# Recognition of a Polyphosphate Kinase N-Terminal Domain by a Designed Minibinder

The target was the polyphosphate kinase N-terminal domain protein of Acinetobacter sp. 1564232, possibly one domain of the full protein. Polyphosphate kinases make chains of linked phosphates. The binder was a minibinder of 81 residues.

Every structure and binding effect described here was computed; none was measured.

Target sequence: MTSWPTLASSNQHNLETYINRELSLLEFHKRVLAQAKDIEHPLLERLNFLIIFSRNLDEFFEIRVASLIQKISLMSQATGPEGLPLVEVLKQISKNAHEAVEEQYKILNYTLLPQLQGYGVHLALLQIG

Starting design: DDDDDDDYLLVLIFRFPDKDGDDDGPGDELTVKVPISKRKSPKERANLIRDELLEKAKDSNLSPKNVDRFERILRPLFHPQ

Backbone model:
């Protein structure tokens, strides 16, 4: 074997290697929301991305956030492998989710609904959920 | 996979003005309800919604003016222009 000896990673789980799973999932959902801003998508598909985002966010809270809350109830000072307290992860989730919902409202009301009105629709009611 | 039963009901309600140009009565309304699986791709979901919209328009009692309005909005809904 003529290759260099592998520098065996004595990797003690470098904190930069451990990404919080719930925060990463939330960022993925926000990328779905961002698709609603892409003018290369048809208007209906942009609306569909808003709907998908809402459903994904509901499921995220029902499953992932609920699991975090259960872990905190079992051990209030619990941390994830990335070193963040789970209470702090939950606070960041709440902040980021609120900001994303505000962005969803803006896309709907300032971009999609005005385009519908420009085509002569005087009122469109959207019920998501 | 365990997610194959994650469905949602998409309800789109379109309301159109009265045919007289003033509101001397209720305007036309078109409601489309599409049950959708989260497992479908975004393009598959868009196709389902489009098919339901077209079917509802064929069966609708919309005034001719409002049928024309509805058909005109279908293009931007499915084709970025």
């Amino acid at each position: 074997m003529t290759s260099w000896p592998t520098l065996a990673s004595s990797n003690q789980h470098n904190l930069e290697t451990y990404i919080n799973r719930e925060l990463s999932l939330l960022e993925f959902h926000k990328r779905v929301l961002a698709q609603a801003k892409d003018i290369e998508h048809p208007l209906l598909e942009r609306l569909n991305f808003l709907i998908i985002f809402s459903r994904n966010l509901d499921e995220f809270f029902e499953i992932r956030v609920a699991s975090l809350i259960q872990k905190i109830s079992l051990m209030s000072q619990a941390t994830g492998p990335e070193g963040l307290p789970l209470v702090e992860v939950l606070k960041q989730i709440s902040k980021n989710a609120h900001e994303a919902v505000e962005e969803q409202y803006k896309i709907l009301n300032y971009t999609l609904l005005p385009q519908l009105q420009g085509y002569g629709v005087h009122l469109a009611l959207l019920q998501i959920g | 996979d365990d997610d194959d039963d994650d469905d949602y009901l998409l309800v789109l309600i379109f309301r159109f003005p009265d045919k007289d140009g003033d509101d001397d009565g209720p305007g036309d309304e078109l409601t489309v309800k599409v049950p959708i699986s989260k497992r479908k791709s975004p393009k598959e979901r868009a196709n389902l919604i489009r098919d339901e919209l077209l079917e509802k328009a064929k069966d609708s009692n919309l005034s001719p003016k409002n049928v024309d309005r509805f058909e005109r909005i279908l293009r931007p809904l499915f084709h970025p222009q």

The starting design opened with a run of seven aspartates leading into a mostly hydrophobic first strand, Tyr8 to Phe14. A second strand, a short loop and two helices followed. The modelling could not settle how this chain sat on the target, so no starting contact could be trusted. This was the first parent sequence, the one each mutant was compared with until a better one replaced it.

## 1. D6N, F14V and P80L

These changes removed a charge from the acidic tail, trimmed an aromatic residue in strand 1 and replaced a proline near the C-terminus. The calculation rated the mutant level with the parent sequence, which was kept. Neither version was placed reliably on the target, so the contacts give no reason.

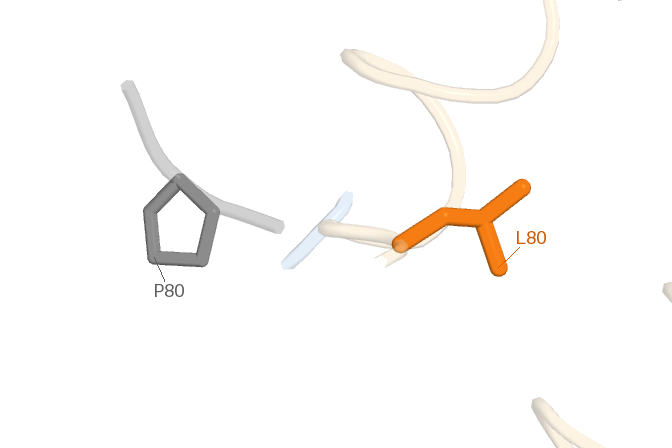
Close-up of P80L, old side chain gray and new one orange, with the old binder laid onto the new pose; target residues are blue in these views, but none is close enough to be drawn here. In every panel, a dashed line is a polar contact in that particular model; the text goes by what most predictions agree on, which may be fewer bonds.

## 2. R15L and R45S

Two arginines were replaced, Arg15 at the end of strand 1 by leucine and Arg45 in helix 1 by serine. No real difference in binding was predicted, and the parent sequence stood. Both positions still lacked a dependable placement, so this says little about what either site needs.

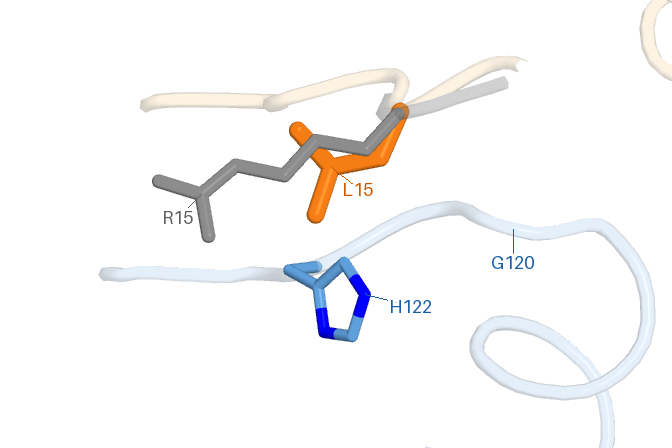
Close-up of R15L, with the old binder laid onto the new pose and the target's Gly120 and His122 drawn.

## 3. F14K and R45P

Here strand 1 received a lysine in place of Phe14, and helix 1 a proline in place of Arg45. The pair was predicted to diminish binding, and the parent sequence was retained. With no trustworthy contacts before or after, the cause remains open, and the two changes cannot be separated.

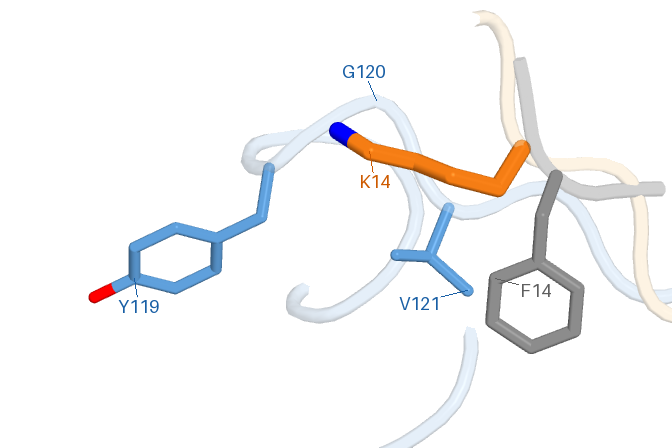
Close-up of F14K, with the old binder laid onto the new pose and the target's Tyr119, Gly120 and Val121 drawn.

## 4. I13R, R15E and A46S

Strand 1 exchanged Ile13 for arginine and Arg15 for glutamate, while Ala46 in helix 1 became serine. The calculation strongly favored this mutant, which became the parent sequence.

The binder now had a confident placement. Arg13 paired backbone to backbone with the target's His122 and lay against it. Glu15 paired likewise with the target's Gly120, and its side chain hydrogen-bonded to His122. Ser46 only grazed the target's Glu45. An acidic, hydrogen-bonding side chain plausibly suits a histidine neighbor, but the three changes arrived together and none can claim the gain.

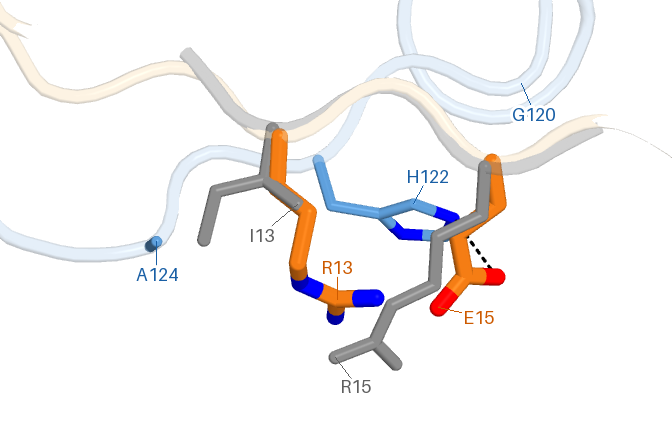
Close-up of I13R and R15E, with the old binder laid onto the new pose and the target's Gly120, His122 and Ala124 drawn.

## 5. D7S

Asp7, where strand 1 begins, was replaced by serine. Predicted binding was essentially unchanged, so aspartate stayed. Asp7 had made only slight contact with the target's Arg55; Ser7 hydrogen-bonded to that arginine through its backbone, and the binder's Tyr8 settled against it too. Losing a negative charge beside an arginine might be expected to cost something, but these new contacts may have offset it.

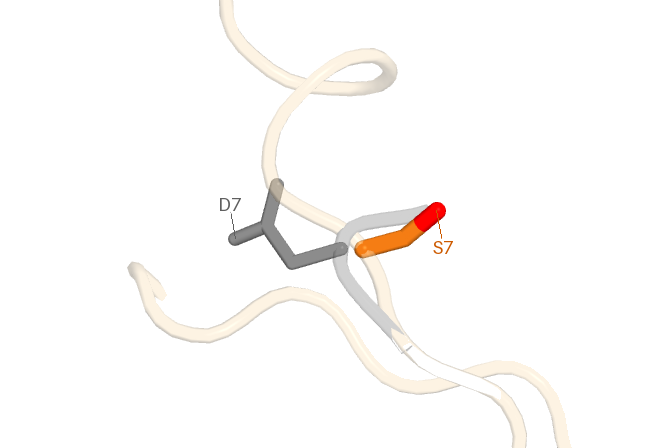
Close-up of D7S, with no target residue close enough to be drawn.

## 6. D6A and R45L

One change shortened Asp6 in the N-terminal tail to alanine; the other turned Arg45 in helix 1 into leucine. Together they were predicted to boost binding, and both were carried forward.

Arg45 had formed a salt bridge with the target's Glu45. Leu45 gave that up and rested instead on the target's Asn48 and Ile52, where a hydrophobic side chain plausibly fits better. Ala6 came only lightly near the target's Ile128. Ile36 and Ser37 of the binder also gained backbone hydrogen bonds to Arg55, so the benefit cannot be pinned on Leu45 alone.

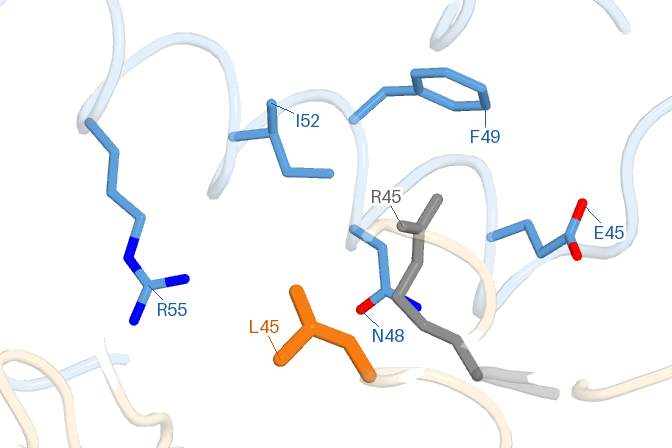
Close-up of R45L, with the target's Glu45, Asn48, Phe49, Ile52 and Arg55 drawn.

## 7. S41I, I73A and L77I

This mutant enlarged Ser41 in the loop before helix 1 and altered two hydrophobic residues of helix 2, Ile73 to alanine and Leu77 to isoleucine. It was heavily disfavored by the calculation, and the parent sequence remained.

Before the changes, Ser41 lay near the target's Ile52, Ile73 near Tyr119 and Val121, and Leu77 paired through its backbone with Leu44. Afterwards none of the three had a reliable placement. Loss of hydrophobic bulk at position 73 may have contributed, but the combination hides which change did the harm.

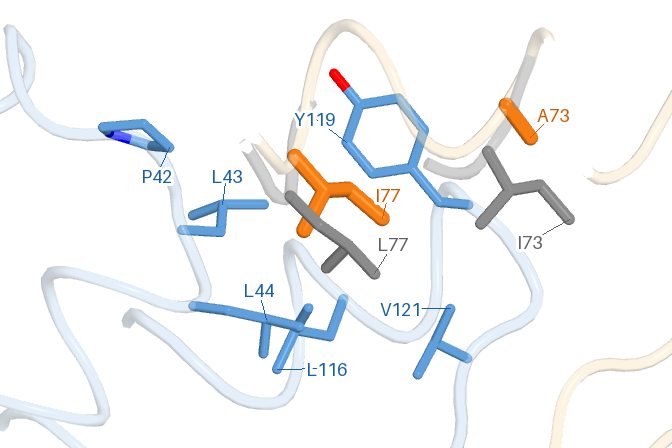
Close-up of L77I and I73A, with the target's Pro42, Leu43, Leu44, Leu116, Tyr119 and Val121 drawn.

## 8. Y8M

Tyr8, near the start of strand 1, became methionine. The calculation saw no meaningful difference, and tyrosine was kept. Tyr8 had rested on the target's Arg55, Leu125 and Gln127; Met8 held on to the first two and gave up Gln127. A long, largely nonpolar side chain appears able to stand in for the aromatic ring here.

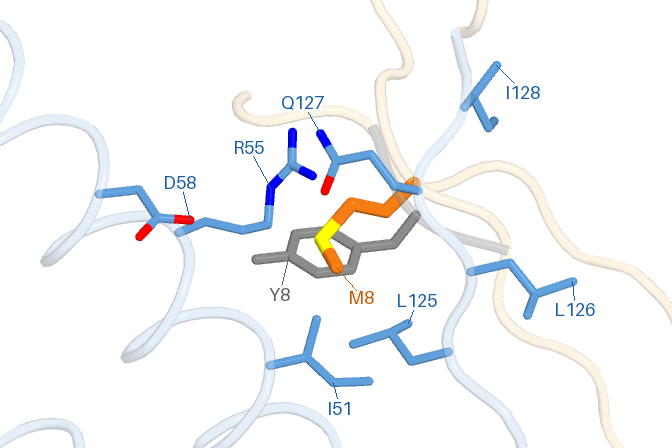
Close-up of Y8M, with the target's Ile51, Arg55, Asp58, Leu125, Leu126, Gln127 and Ile128 drawn.

## 9. L12Y and P42W

Two larger aromatic residues were introduced, tyrosine for Leu12 in strand 1 and tryptophan for Pro42 at the start of helix 1. A large drop in binding was predicted, and neither change was kept.

Leu12 had lain against the target's Leu123. Tyr12 turned to Ile51 and Leu126 and hydrogen-bonded to Asn48. Pro42 had contacted Phe49 and Ile52, with a backbone hydrogen bond to Asn48; Trp42 kept Phe49 but reached Val32 and Gln35 instead of the others. Glu15 also lost its hydrogen bond to His122. The added bulk probably disturbed the fit, though the two changes cannot be told apart.

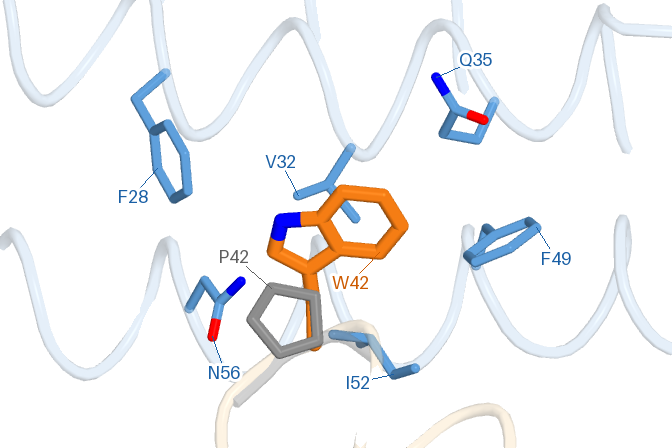
Close-up of P42W, with the old binder laid onto the new pose and the target's Phe28, Val32, Gln35, Phe49, Ile52 and Asn56 drawn.

## 10. L12Q

Leu12 was changed again, this time alone and to glutamine. The calculation disfavored it by a wide margin, so leucine stayed. Leu12's contact with the target's Leu123 disappeared along with any dependable placement of the residue. The likely reason is polarity: glutamine is a poor partner for a leucine side chain.

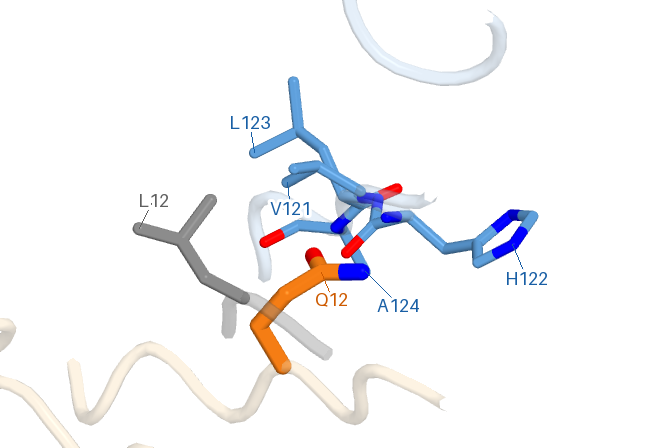
Close-up of L12Q, with the mutant laid onto the earlier design's pose and the target's Val121, His122, Leu123 and Ala124 drawn.

## 11. Y8F and K40P

Tyr8 lost its hydroxyl by becoming phenylalanine, and Lys40, in the loop before helix 1, became proline. This mutant was predicted to diminish binding, leaving the parent sequence in place.

Phe8 kept its contact with the target's Arg55 but exchanged Leu125 and Gln127 for Ser54. Lys40 had made no lasting contact, and Pro40 came only marginally close to Ile52 and Arg55. Elsewhere, Ile36 lost its backbone hydrogen bond to Arg55 and Leu45 its contact with Ile52. These losses fit the result without showing which change caused them.

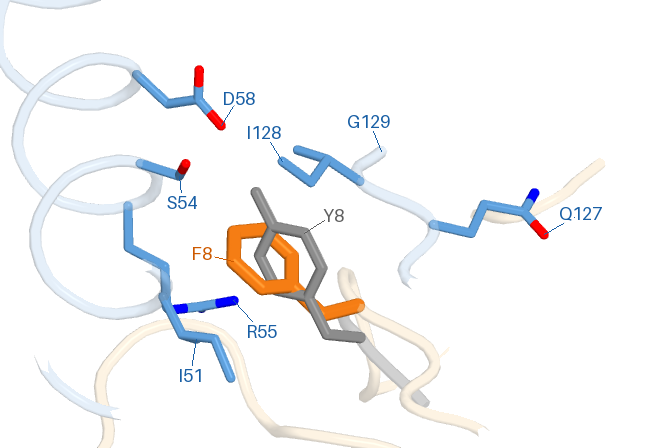
Close-up of Y8F, with the target's Ile51, Ser54, Arg55, Asp58, Gln127, Ile128 and Gly129 drawn.

## 12. S46A

Ser46 in helix 1 was returned to alanine, the starting residue. Binding was predicted to hold steady, and serine was retained. Ser46 sat at the margin of the target's Leu44, Glu45 and Asn48, and Ala46 stayed near the last two. With such light contact, the hydroxyl apparently mattered little.

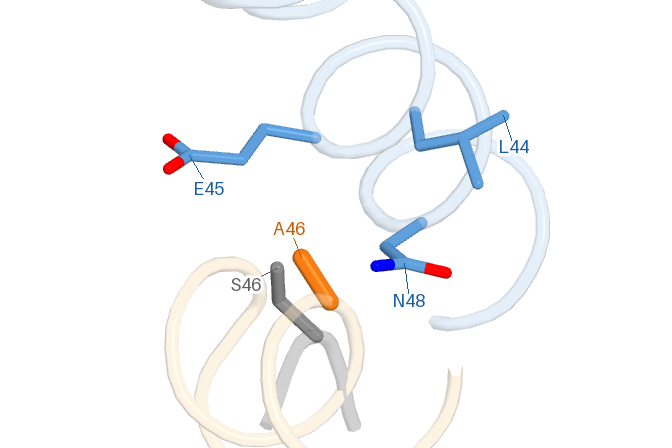
Close-up of S46A, with the target's Leu44, Glu45 and Asn48 drawn.

## 13. P76H

Pro76 in helix 2 was replaced by histidine. The calculation favored this single change, and His76 entered the parent sequence. Pro76 had rested on the target's Tyr119; His76 did the same and added a hydrogen bond to it. A side chain both aromatic and polar plausibly suits a tyrosine. Nearby, Ile73 also settled on Tyr119, and Leu77 gained backbone pairing with Leu43.

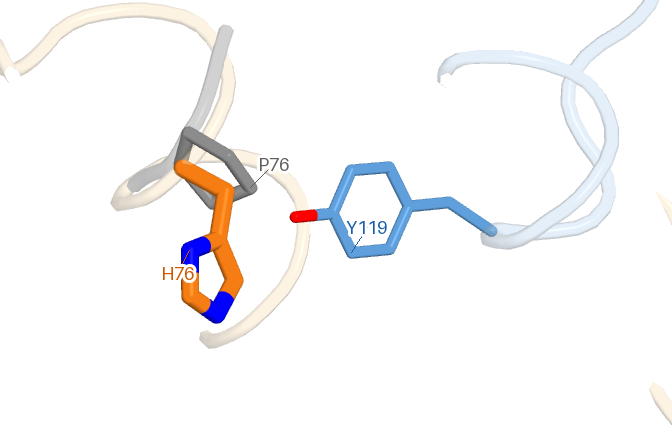
Close-up of P76H, with the target's Tyr119 drawn.

## 14. L10V, K38H and L77W

Leu10 in strand 1 was trimmed to valine, Lys38 after strand 2 became histidine, and Leu77 in helix 2 grew to tryptophan. Binding was predicted to fall sharply, and all three changes were dropped.

Leu10 had been well seated on the target's Ile51, Leu123 and Leu125; Val10 met them only weakly. Residue 38 stayed against Arg55 either way. Trp77 touched more of the target, including Leu116, Tyr119 and Val121, but lost its backbone pairing with Leu44. More contact at one residue did not rescue the whole, and the blame cannot be divided.

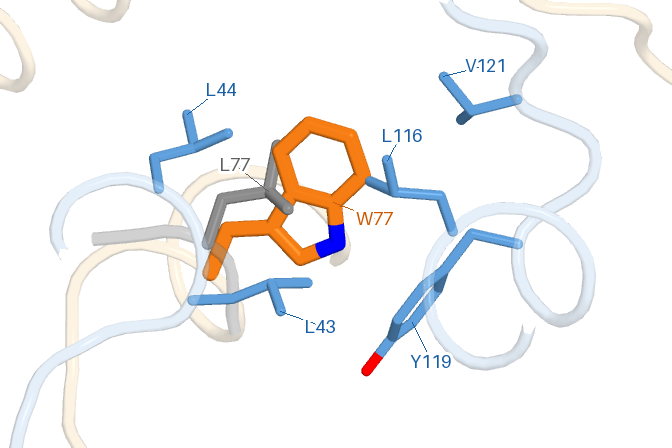
Close-up of L77W, with the target's Leu43, Leu44, Leu116, Tyr119 and Val121 drawn.

## 15. Q81W

The C-terminal Gln81 became tryptophan. The calculation disfavored it, and glutamine was kept. Gln81 had only skimmed the target's Ile39 and Gln115, and Trp81 held no lasting contact. Asp7 gained backbone pairing with Gly129, while Leu77 lost its pairing with Leu43. These modest shifts do not clearly explain the result.

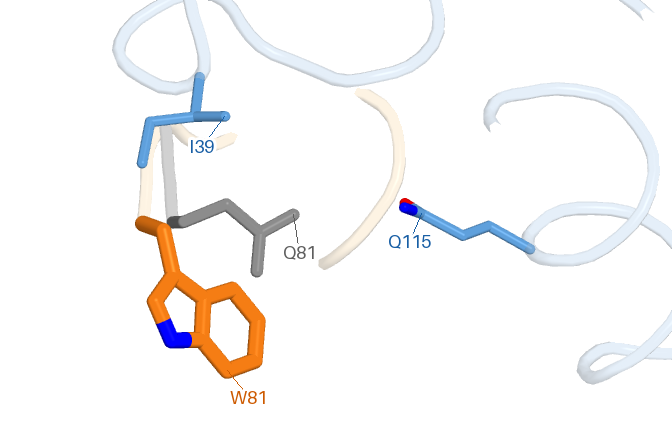
Close-up of Q81W, with the target's Ile39 and Gln115 drawn.

## 16. L10T and S46I

Leu10 in strand 1 became threonine, and Ser46 in helix 1 became isoleucine. A severe loss of binding was predicted, so the parent sequence stood. Leu10's contacts with the target's Ile51, Leu123 and Leu125 vanished, as did Ser46's hydrogen bond to Asn48, and neither new residue was placed reliably. Threonine's smaller, more polar side chain probably suits that hydrophobic patch poorly, but the isoleucine may share the blame.

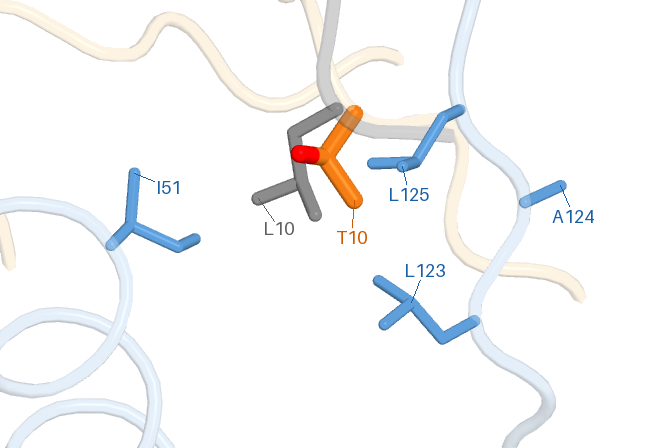
Close-up of L10T, with the target's Ile51, Leu123, Ala124 and Leu125 drawn.

## 17. P42A

Pro42, at the start of helix 1, was reduced to alanine. This change was predicted to boost binding and was adopted. Ala42 kept the backbone hydrogen bond to the target's Asn48 and the contact with Phe49, but gave up Ile52. Asp7 again paired through its backbone with Gly129. The local contacts alone do not account for the gain.

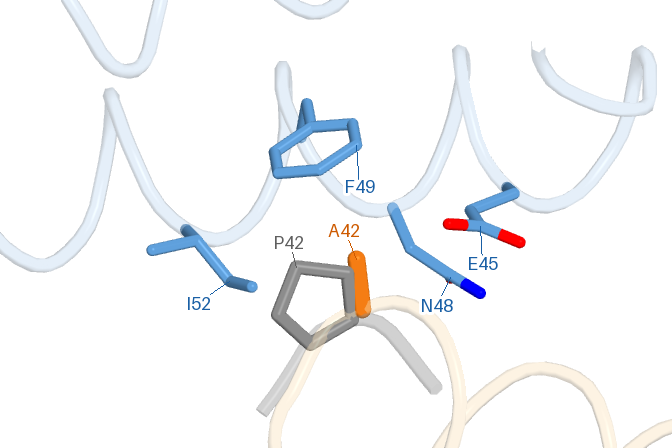
Close-up of P42A, with the target's Glu45, Asn48, Phe49 and Ile52 drawn.

## The final design

The P42A mutant was the best overall, with predicted binding far better than the starting design's. It carried D6A, I13R, R15E, P42A, R45L, A46S and P76H.

Final design: DDDDDADYLLVLRFEFPDKDGDDDGPGDELTVKVPISKRKSAKELSNLIRDELLEKAKDSNLSPKNVDRFERILRHLFHPQ

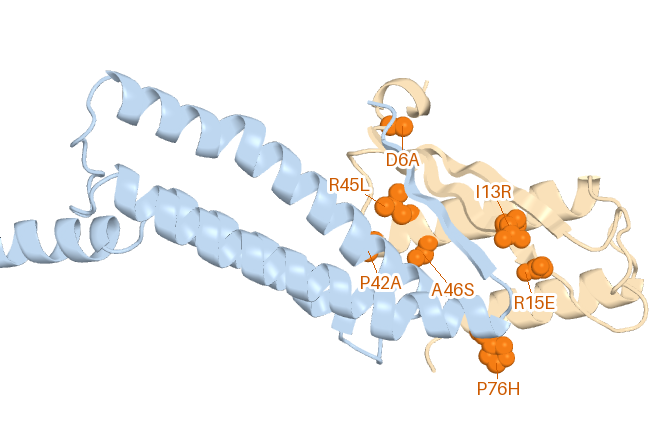
The whole final complex, target pale blue and binder pale orange, with the side chains that differ from the start as orange spheres.

## What this target wants from a binder

The predictions favor a strand laid along the target's edge from Gly120 to Gly129, backed by two helices. In strand 1, Asp7, Leu9, Val11, Arg13 and Glu15 paired with that edge through their backbones. Between them, Leu10 and Leu12 faced Leu123. Position 12 needs a hydrophobic side chain of leucine's size: glutamine alone was heavily disfavored, and tyrosine failed in company. Leucine also looks best at position 10, though valine and threonine were tried only alongside other changes. Position 8 accepts tyrosine or methionine against Arg55 and Leu125.

At the strand's end, Glu15 suits His122, although its gain came together with two other changes. In helix 1, a small residue at 42 and leucine at 45 are favored near Phe49, Asn48 and Ile52, the latter less certainly because it arrived with D6A. Position 46 tolerates serine or alanine. In helix 2, histidine at 76 is favored beside Tyr119, with Ile73 and Leu77 best left alone, since every mutant that altered them fared much worse.

What the predictions advise against is polarity facing Leu123, and tryptophan at the C-terminus. They also caution against judging a change by how much it touches: bulky aromatics at 42 and 77 found new contacts, yet appeared only in mutants that were strongly disfavored.